The target was the TonB-dependent receptor plug domain-containing protein of a Gemmatimonadota bacterium.

Target sequence: MTALVVTSACSHGSKPEGPPKADYSTLTAAELSQRQFYSAFEAVQTLRPNWLSQRGSGDPVQVYVDDNHVGGVEVLKSIRISSVGQMRHIDGIQAPARYGAGHEGGVILVSTRAVRH

Starting binder sequence: NLTDDERHDYLIASFLKFLKERQAKTGEPSSEEAERLFLEMAEAFEKVKTEEEVEAAYERFAAAQ

All structures and binding effects described here were predicted by computation, not measured.

## Variant 1: L16N

The edit L16N replaced a leucine in the binder's first helix that lay against the target's Val65, Asp66 and Asn68. With it included, the binder was predicted to underperform its parent, the starting design. No reliable pose emerged, but polar asparagine was probably a poor substitute for leucine beside a valine.

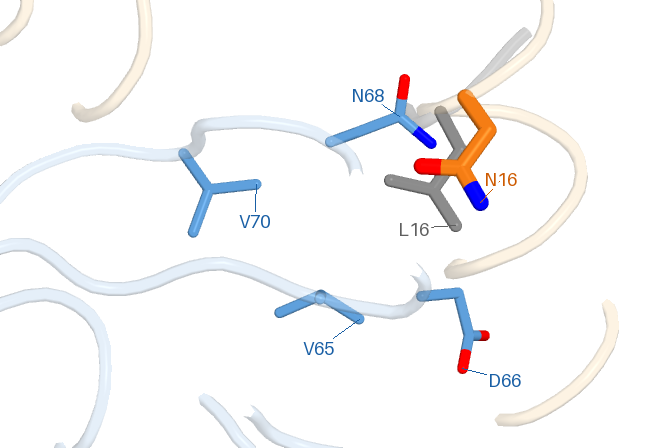
L16N is shown near the target's Val65, Asp66, Asn68 and Val70, with the old side chain gray, the new one orange and target residues blue. In every panel, a dashed line is a polar contact in that particular model; some don't hold up in repeat predictions, and the text doesn't count them.

## Variant 2: D5Y

Before D5Y, the binder's Asp5, early in the first helix, formed a salt bridge with the target's Arg80 and a hydrogen bond with Ser82. Predicted affinity held steady through the edit, and the parent was kept. Tyrosine merely rested against Ser82, so either the polar bonds contributed little or the ring's contact made up for them.

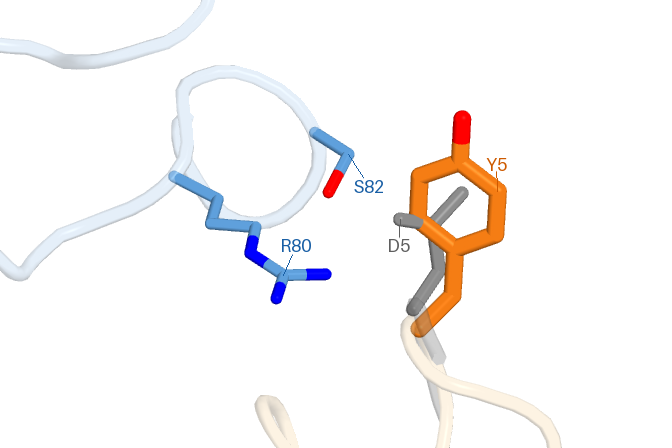
D5Y is shown with the target's Arg80 and Ser82.

## Variant 3: E21R and A34S

E21R changed a first-helix residue with no steady target contact, while A34S changed a second-helix alanine lying against the target's Val70. The binder bearing both outperformed the parent in the predictions and became the new parent.

Arg21 also made no steady contact, but Ser34 hydrogen-bonded to the backbone of the target's Val70, and the binder's Ser31 gained a bond to that of Gly72. A small hydroxyl group plausibly suited the exposed backbone of this strand, although neither edit was tested alone.

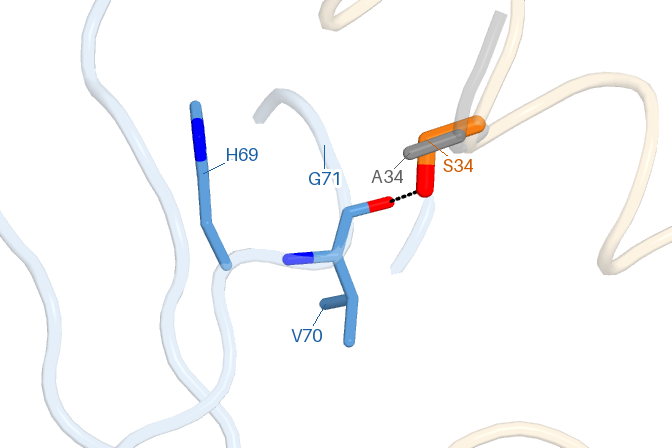
A34S is shown with the target's His69, Val70 and Gly71.

## Variant 4: D4E

D4E lengthened a first-helix aspartate that only grazed the target's Arg80. The upshot was about the same predicted binding, and the edit was not adopted. Glutamate reached Arg80 and formed a salt bridge, but an ion pair exposed to water often brings little net benefit.

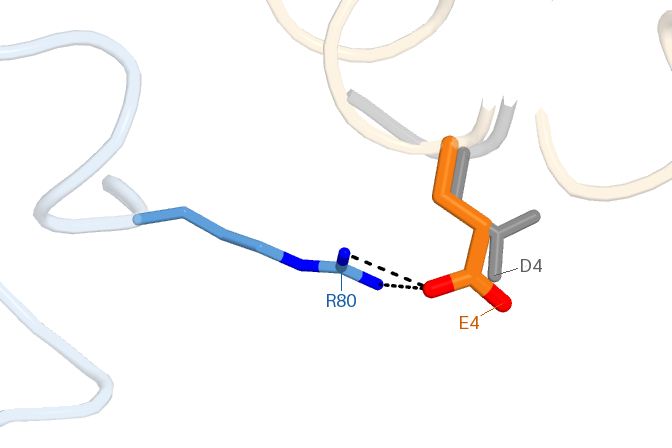
D4E is shown with the target's Arg80.

## Variant 5: D9S and S34E

D9S replaced a first-helix aspartate hydrogen-bonded to the target's Ser83, and S34E replaced the serine bonded to the backbone of its Val70. With these edits included, the binder was expected to fall short of the parent. It could not be placed with confidence. Glutamate may have been too long, or too costly to bury beside the strand, but D9S could also have contributed.

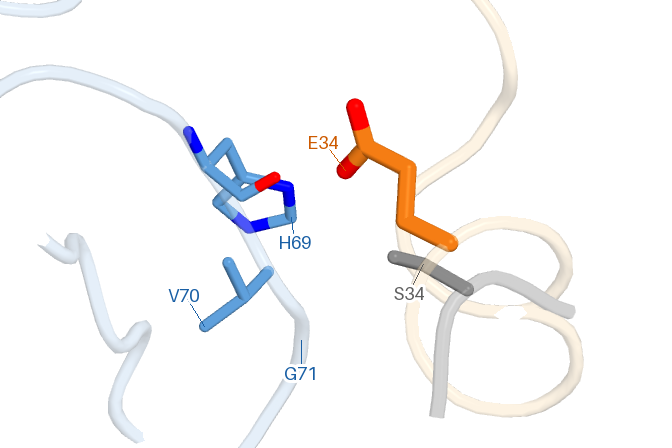
S34E is shown with the target's His69, Val70 and Gly71.

## Variant 6: S31D and S34Y

S31D and S34Y both altered the second helix. Ser31 had touched the target's Gly71 and hydrogen-bonded to Gln62 and the Gly72 backbone, while Ser34 had bonded to the Val70 backbone. Predicted affinity fell sharply, and no dependable pose was found. A new charge and a large ring probably fitted badly where the helix ran close to the target's main chain.

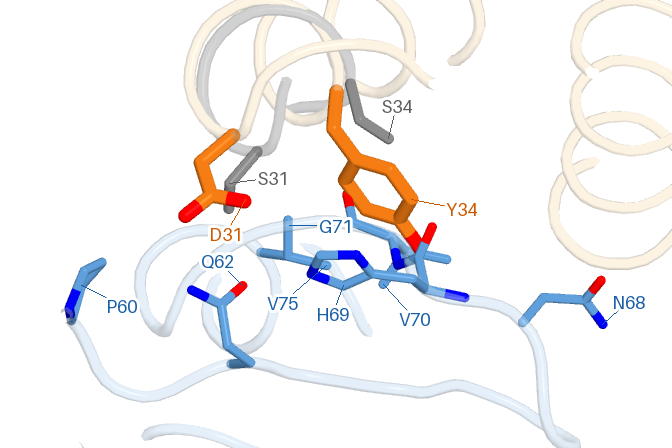
S31D and S34Y are laid onto the parent's pose, near target residues including Gln62, His69, Val70 and Gly71.

## Variant 7: F15Y and S34E

F15Y added a hydroxyl to a first-helix ring that rested on the target's Val70, and S34E replaced the serine bonded to that valine's backbone. The binder bearing them underperformed the parent in the predictions, and its placement was uncertain. S34E had now appeared in two weaker variants, which cast suspicion on it without clearing F15Y.

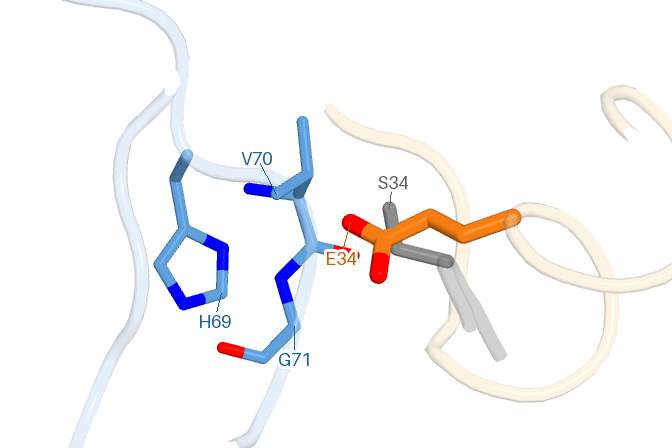
S34E is shown beside the target's His69, Val70 and Gly71.

## Variant 8: L16Y

L16Y put tyrosine in place of the leucine that touched the target's Val65 and Asn68 in the parent. The result was weaker predicted binding, with no trustworthy pose. Since both a small polar residue and a large aromatic one had fared worse, the site seemed to prefer leucine's shape and nonpolar character.

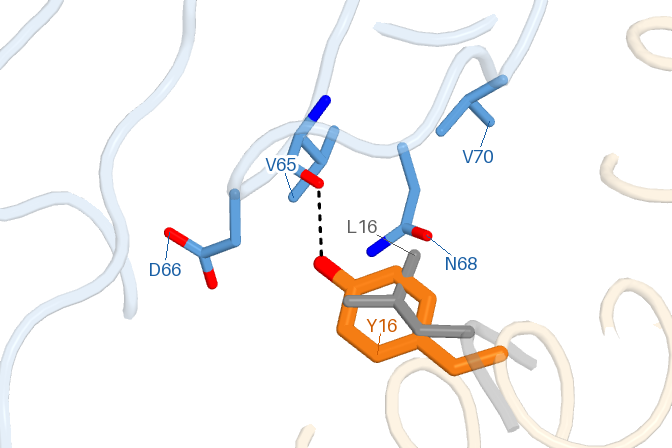
L16Y is shown with the target's Val65, Asp66, Asn68 and Val70.

## Variant 9: L16F and L19F

L16F and L19F enlarged neighbouring first-helix leucines, which lay against the target's Val65 and Asn68, and its Val70, respectively. With both included, the binder was predicted to trail the parent.

Both rings settled against the target's Asn68 rather than the valines. The binder's His8 and Glu35 gained hydrogen bonds, but its Glu28 lost hold of the target's His69, and Ser31 left Gly71. The added bulk apparently disturbed the fit along the strand.

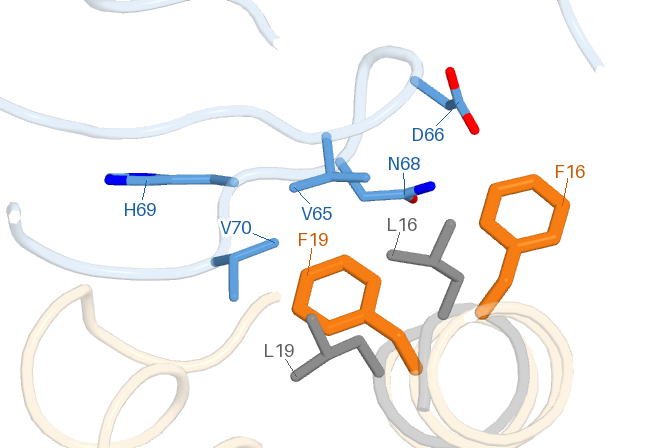
L16F and L19F are shown with the target's Val65, Asp66, Asn68, His69 and Val70.

## Variant 10: F38S

F38S removed a second-helix ring that sat against Val75 and Ser78 in a target helix. With this single edit, computed affinity dropped steeply, and no convincing pose remained. Phe38 was probably a hydrophobic anchor, covering a surface that small, polar serine could not.

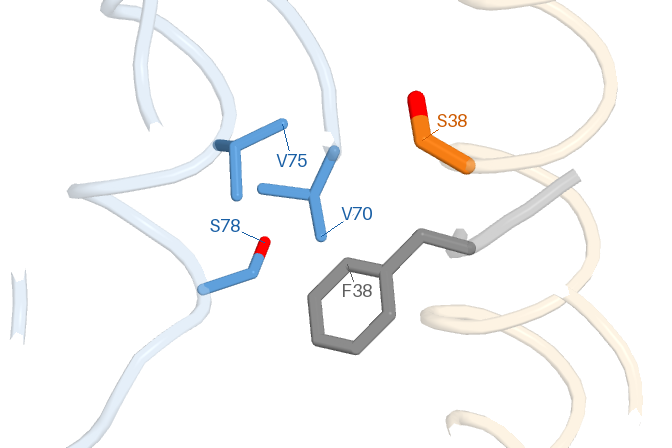
F38S is laid onto the parent's pose beside the target's Val70, Val75 and Ser78.

## Variant 11: D4N, L19Q and E28F

D4N, L19Q and E28F were made together. Asp4 had skimmed the target's Arg80, Leu19 had touched Val70, and the loop residue Glu28 had hydrogen-bonded to His69. The binder bearing these edits was predicted to underperform the parent.

Asn4 remained marginal, Gln19 bonded to the target's His69 backbone, and Phe28 found no steady partner. The binder's Glu35 gained a bond to the Gly72 backbone, but Ser34 lost its bond to Val70 and Ser31 its contact with Gly71. The losses presumably outweighed the gains, though no one edit could be blamed.

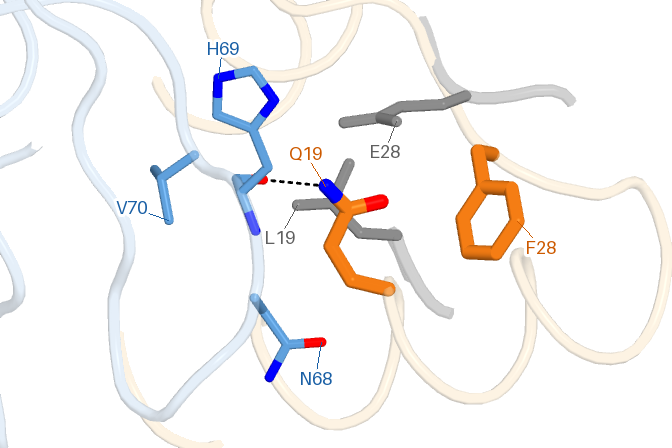
L19Q and E28F are shown with the target's Asn68, His69 and Val70.

## Variant 12: L16F

L16F was next made alone, replacing the leucine beside the target's Val65 and Asn68. This variant was expected to bind worse than the parent. Phenylalanine kept those contacts and added Asp66, and the binder's His8 and Glu35 gained hydrogen bonds. However, its Leu19, Glu28 and Ser31 stopped resting against Val70, His69 and Gly71, respectively. Even a nonpolar ring seemed to unseat its neighbours.

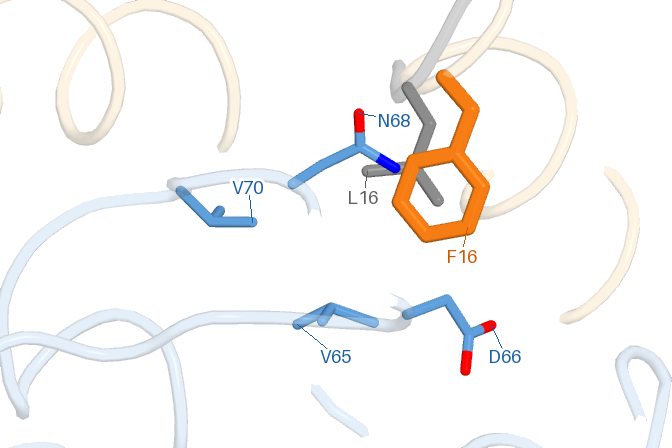
L16F is shown with the target's Val65, Asp66, Asn68 and Val70.

## Variant 13: D5I, D9Y and E28S

D5I, D9Y and E28S each removed an acidic residue. Asp5 had bonded to the target's Arg80 and Ser82, Asp9 to Ser83, and Glu28 to His69. With all three edits included, the binder was predicted to lag behind the parent.

Ile5 only brushed the target's Ser82, Tyr9 leaned on Ala114, and Ser28 had no steady contact. The binder's Ser34 also lost its bond to Val70. Giving up these polar bonds together may have cost more than the new ring supplied.

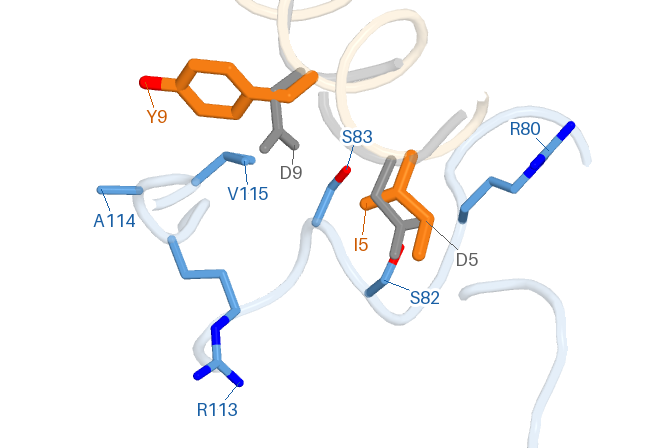
D5I and D9Y are shown near target residues including Arg80, Ser82, Ser83 and Ala114.

## Variant 14: D4S, K20I and E35R

D4S and K20I changed first-helix residues that grazed the target's Arg80 and Asn68, respectively. E35R reversed the charge of a second-helix glutamate lying against Val75 and the like-charged Glu74. Modelled affinity fell.

The pose shifted, with Ser4 bonding to the target's Arg80 and Ile20 touching Asn68. Arg35 lay against Lys77 instead of pairing with Glu74, so it may simply have traded one like-charged neighbour for another.

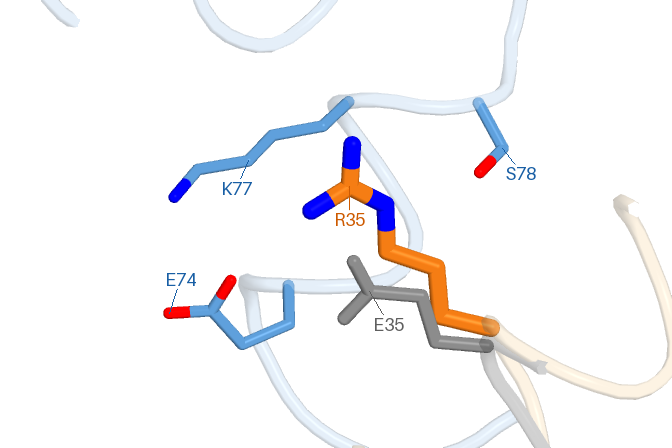
E35R is shown with the target's Glu74, Lys77 and Ser78, with the parent laid onto the new pose.

## Variant 15: H8Q

H8Q replaced a first-helix histidine that hydrogen-bonded to the backbone of the target's Ser78 and Arg80 and rested against Ile79 and Arg80. The binder bearing H8Q outperformed the parent in the predictions and took its place.

Glutamine preserved those contacts. The binder's Ile12 now reached the target's Thr112, and Glu35 bonded to the backbone of Val70 and Gly72, although Glu28 no longer rested on His69. Similar Glu35 bonds had appeared in weaker variants, so they were hardly the whole explanation. The flexible amide may have satisfied the target loop while letting the helices seat better.

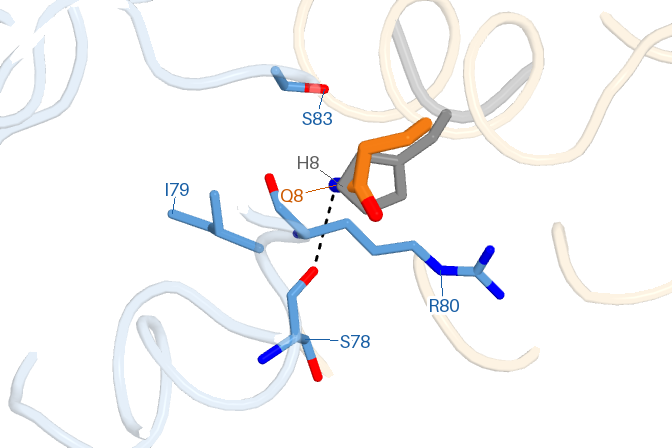
H8Q is shown with the target's Ser78, Ile79, Arg80 and Ser83.

## Variant 16: Q8F

Q8F exchanged that glutamine, bonded to the target's Ser78 and Arg80 backbone, for phenylalanine. The outcome was far weaker predicted binding. The ring touched the target's Ile79 and Ser83 but could not replace the hydrogen bonds. Contacts elsewhere rearranged, with the binder's Asp9 losing Ser83 and Phe38 losing Ser78. Histidine and glutamine could both bond to the loop's backbone, which was probably what this position required.

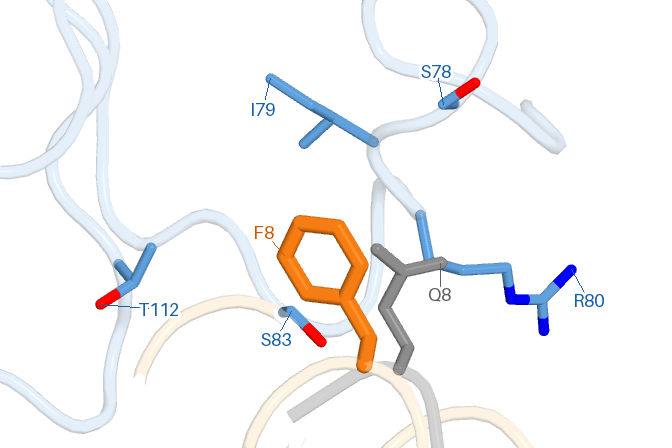
Q8F is shown with the target's Ser78, Ile79, Arg80, Ser83 and Thr112.

## Variant 17: D4Y, F15L and E35D

D4Y, F15L and E35D were combined. In this parent, Asp4 formed a salt bridge with the target's Arg80, and Phe15 rested on Val70. Glu35 touched Glu74 and Val75 and bonded to the backbone of Val70 and Gly72. With these edits included, the binder was predicted to fall far behind the parent.

The pose moved, and Tyr4 met the target's Tyr38. Leu15 still touched Val70, but Asp35 kept only the Gly72 bond, and the binder's Gln8 lost its bond to the Ser78 backbone. Shortening two central side chains may have loosened the fit, though the edits were not separated.

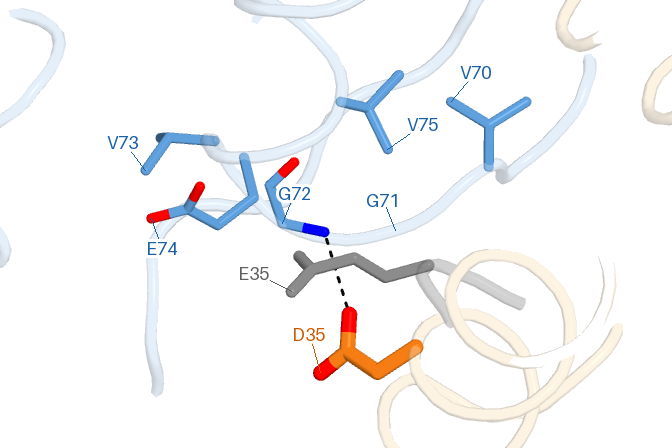
E35D is shown with the target's Val70, Gly71, Gly72, Val73, Glu74 and Val75.

## Variant 18: A56E

A56E altered a third-helix alanine with no steady target contact. Predicted affinity held level, and the parent was retained. Glu56 likewise stayed clear of the target, which probably explained the lack of effect, although the binder's Ser34 gained a contact with Val70.

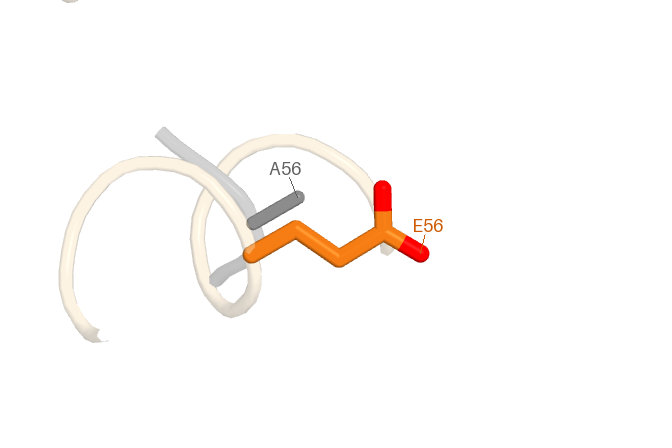
A56E is shown with no target residue close enough to be drawn.

## Variant 19: D9A, L11F and R22L

D9A, L11F and R22L all fell in the first helix. Asp9 had hydrogen-bonded to the target's Ser83, Leu11 had skimmed Ser78, and Arg22 had no steady contact. The binder bearing these edits outperformed the parent by a wide predicted margin and was carried forward.

Ala9 and Phe11 only grazed the target's Ser83 and Ser78, respectively, and Leu22 had no steady partner, so these contacts did not explain the gain. Alanine's preference for helices, or tighter packing within the binder, might have helped, but no edit was isolated.

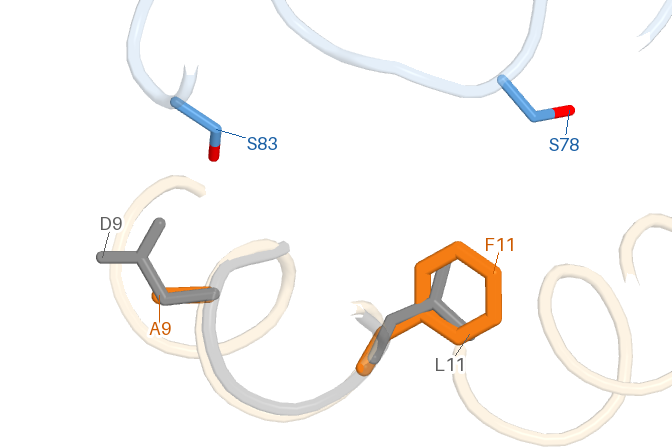
D9A and L11F are shown with the target's Ser78 and Ser83.

## The resulting design

Variant 19 was the best overall, with a confidently modelled interface and far better predicted binding than the start. It carried H8Q, D9A, L11F, E21R, R22L and A34S.

Final binder sequence: NLTDDERQAYFIASFLKFLKRLQAKTGEPSSEESERLFLEMAEAFEKVKTEEEVEAAYERFAAAQ

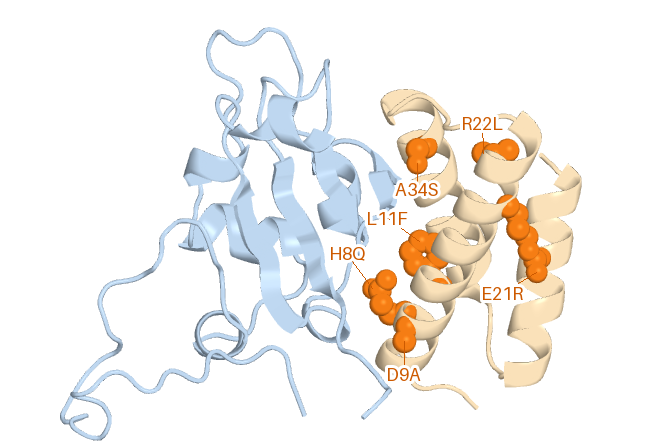
The final complex is shown with the target pale blue, the binder pale orange and the side chains that differ from the start as orange spheres.

## What the target wanted

The predictions favored a hydrophobic centre flanked by hydrogen bonds to the target's backbone. The binder's Phe38 covered the target's Val70, Val75, Ser78 and Ile79, and appeared to need a large nonpolar side chain. Phe15 also rested on Val70, though it was never edited alone. At binder position 16, beside the target's Asn68, leucine was preferred to asparagine, tyrosine and phenylalanine.

Binder position 8 favored a hydrogen-bonding side chain for the backbone of the target's Ser78 and Arg80, with glutamine ahead of histidine and phenylalanine far behind. Less directly, the results supported small serines at positions 31 and 34, facing the target's Gln62 and its His69 and Val70 backbone. They also supported keeping Glu35, despite its nearness to the target's Glu74.

The changes to avoid were shrinking Phe38, losing the polar group at position 8, and adding bulk at 16 or, probably, bulk or charge at 31 and 34. Adding or removing a salt bridge to the target's Arg80 made little predicted difference, and new contacts were of little use when they displaced existing ones.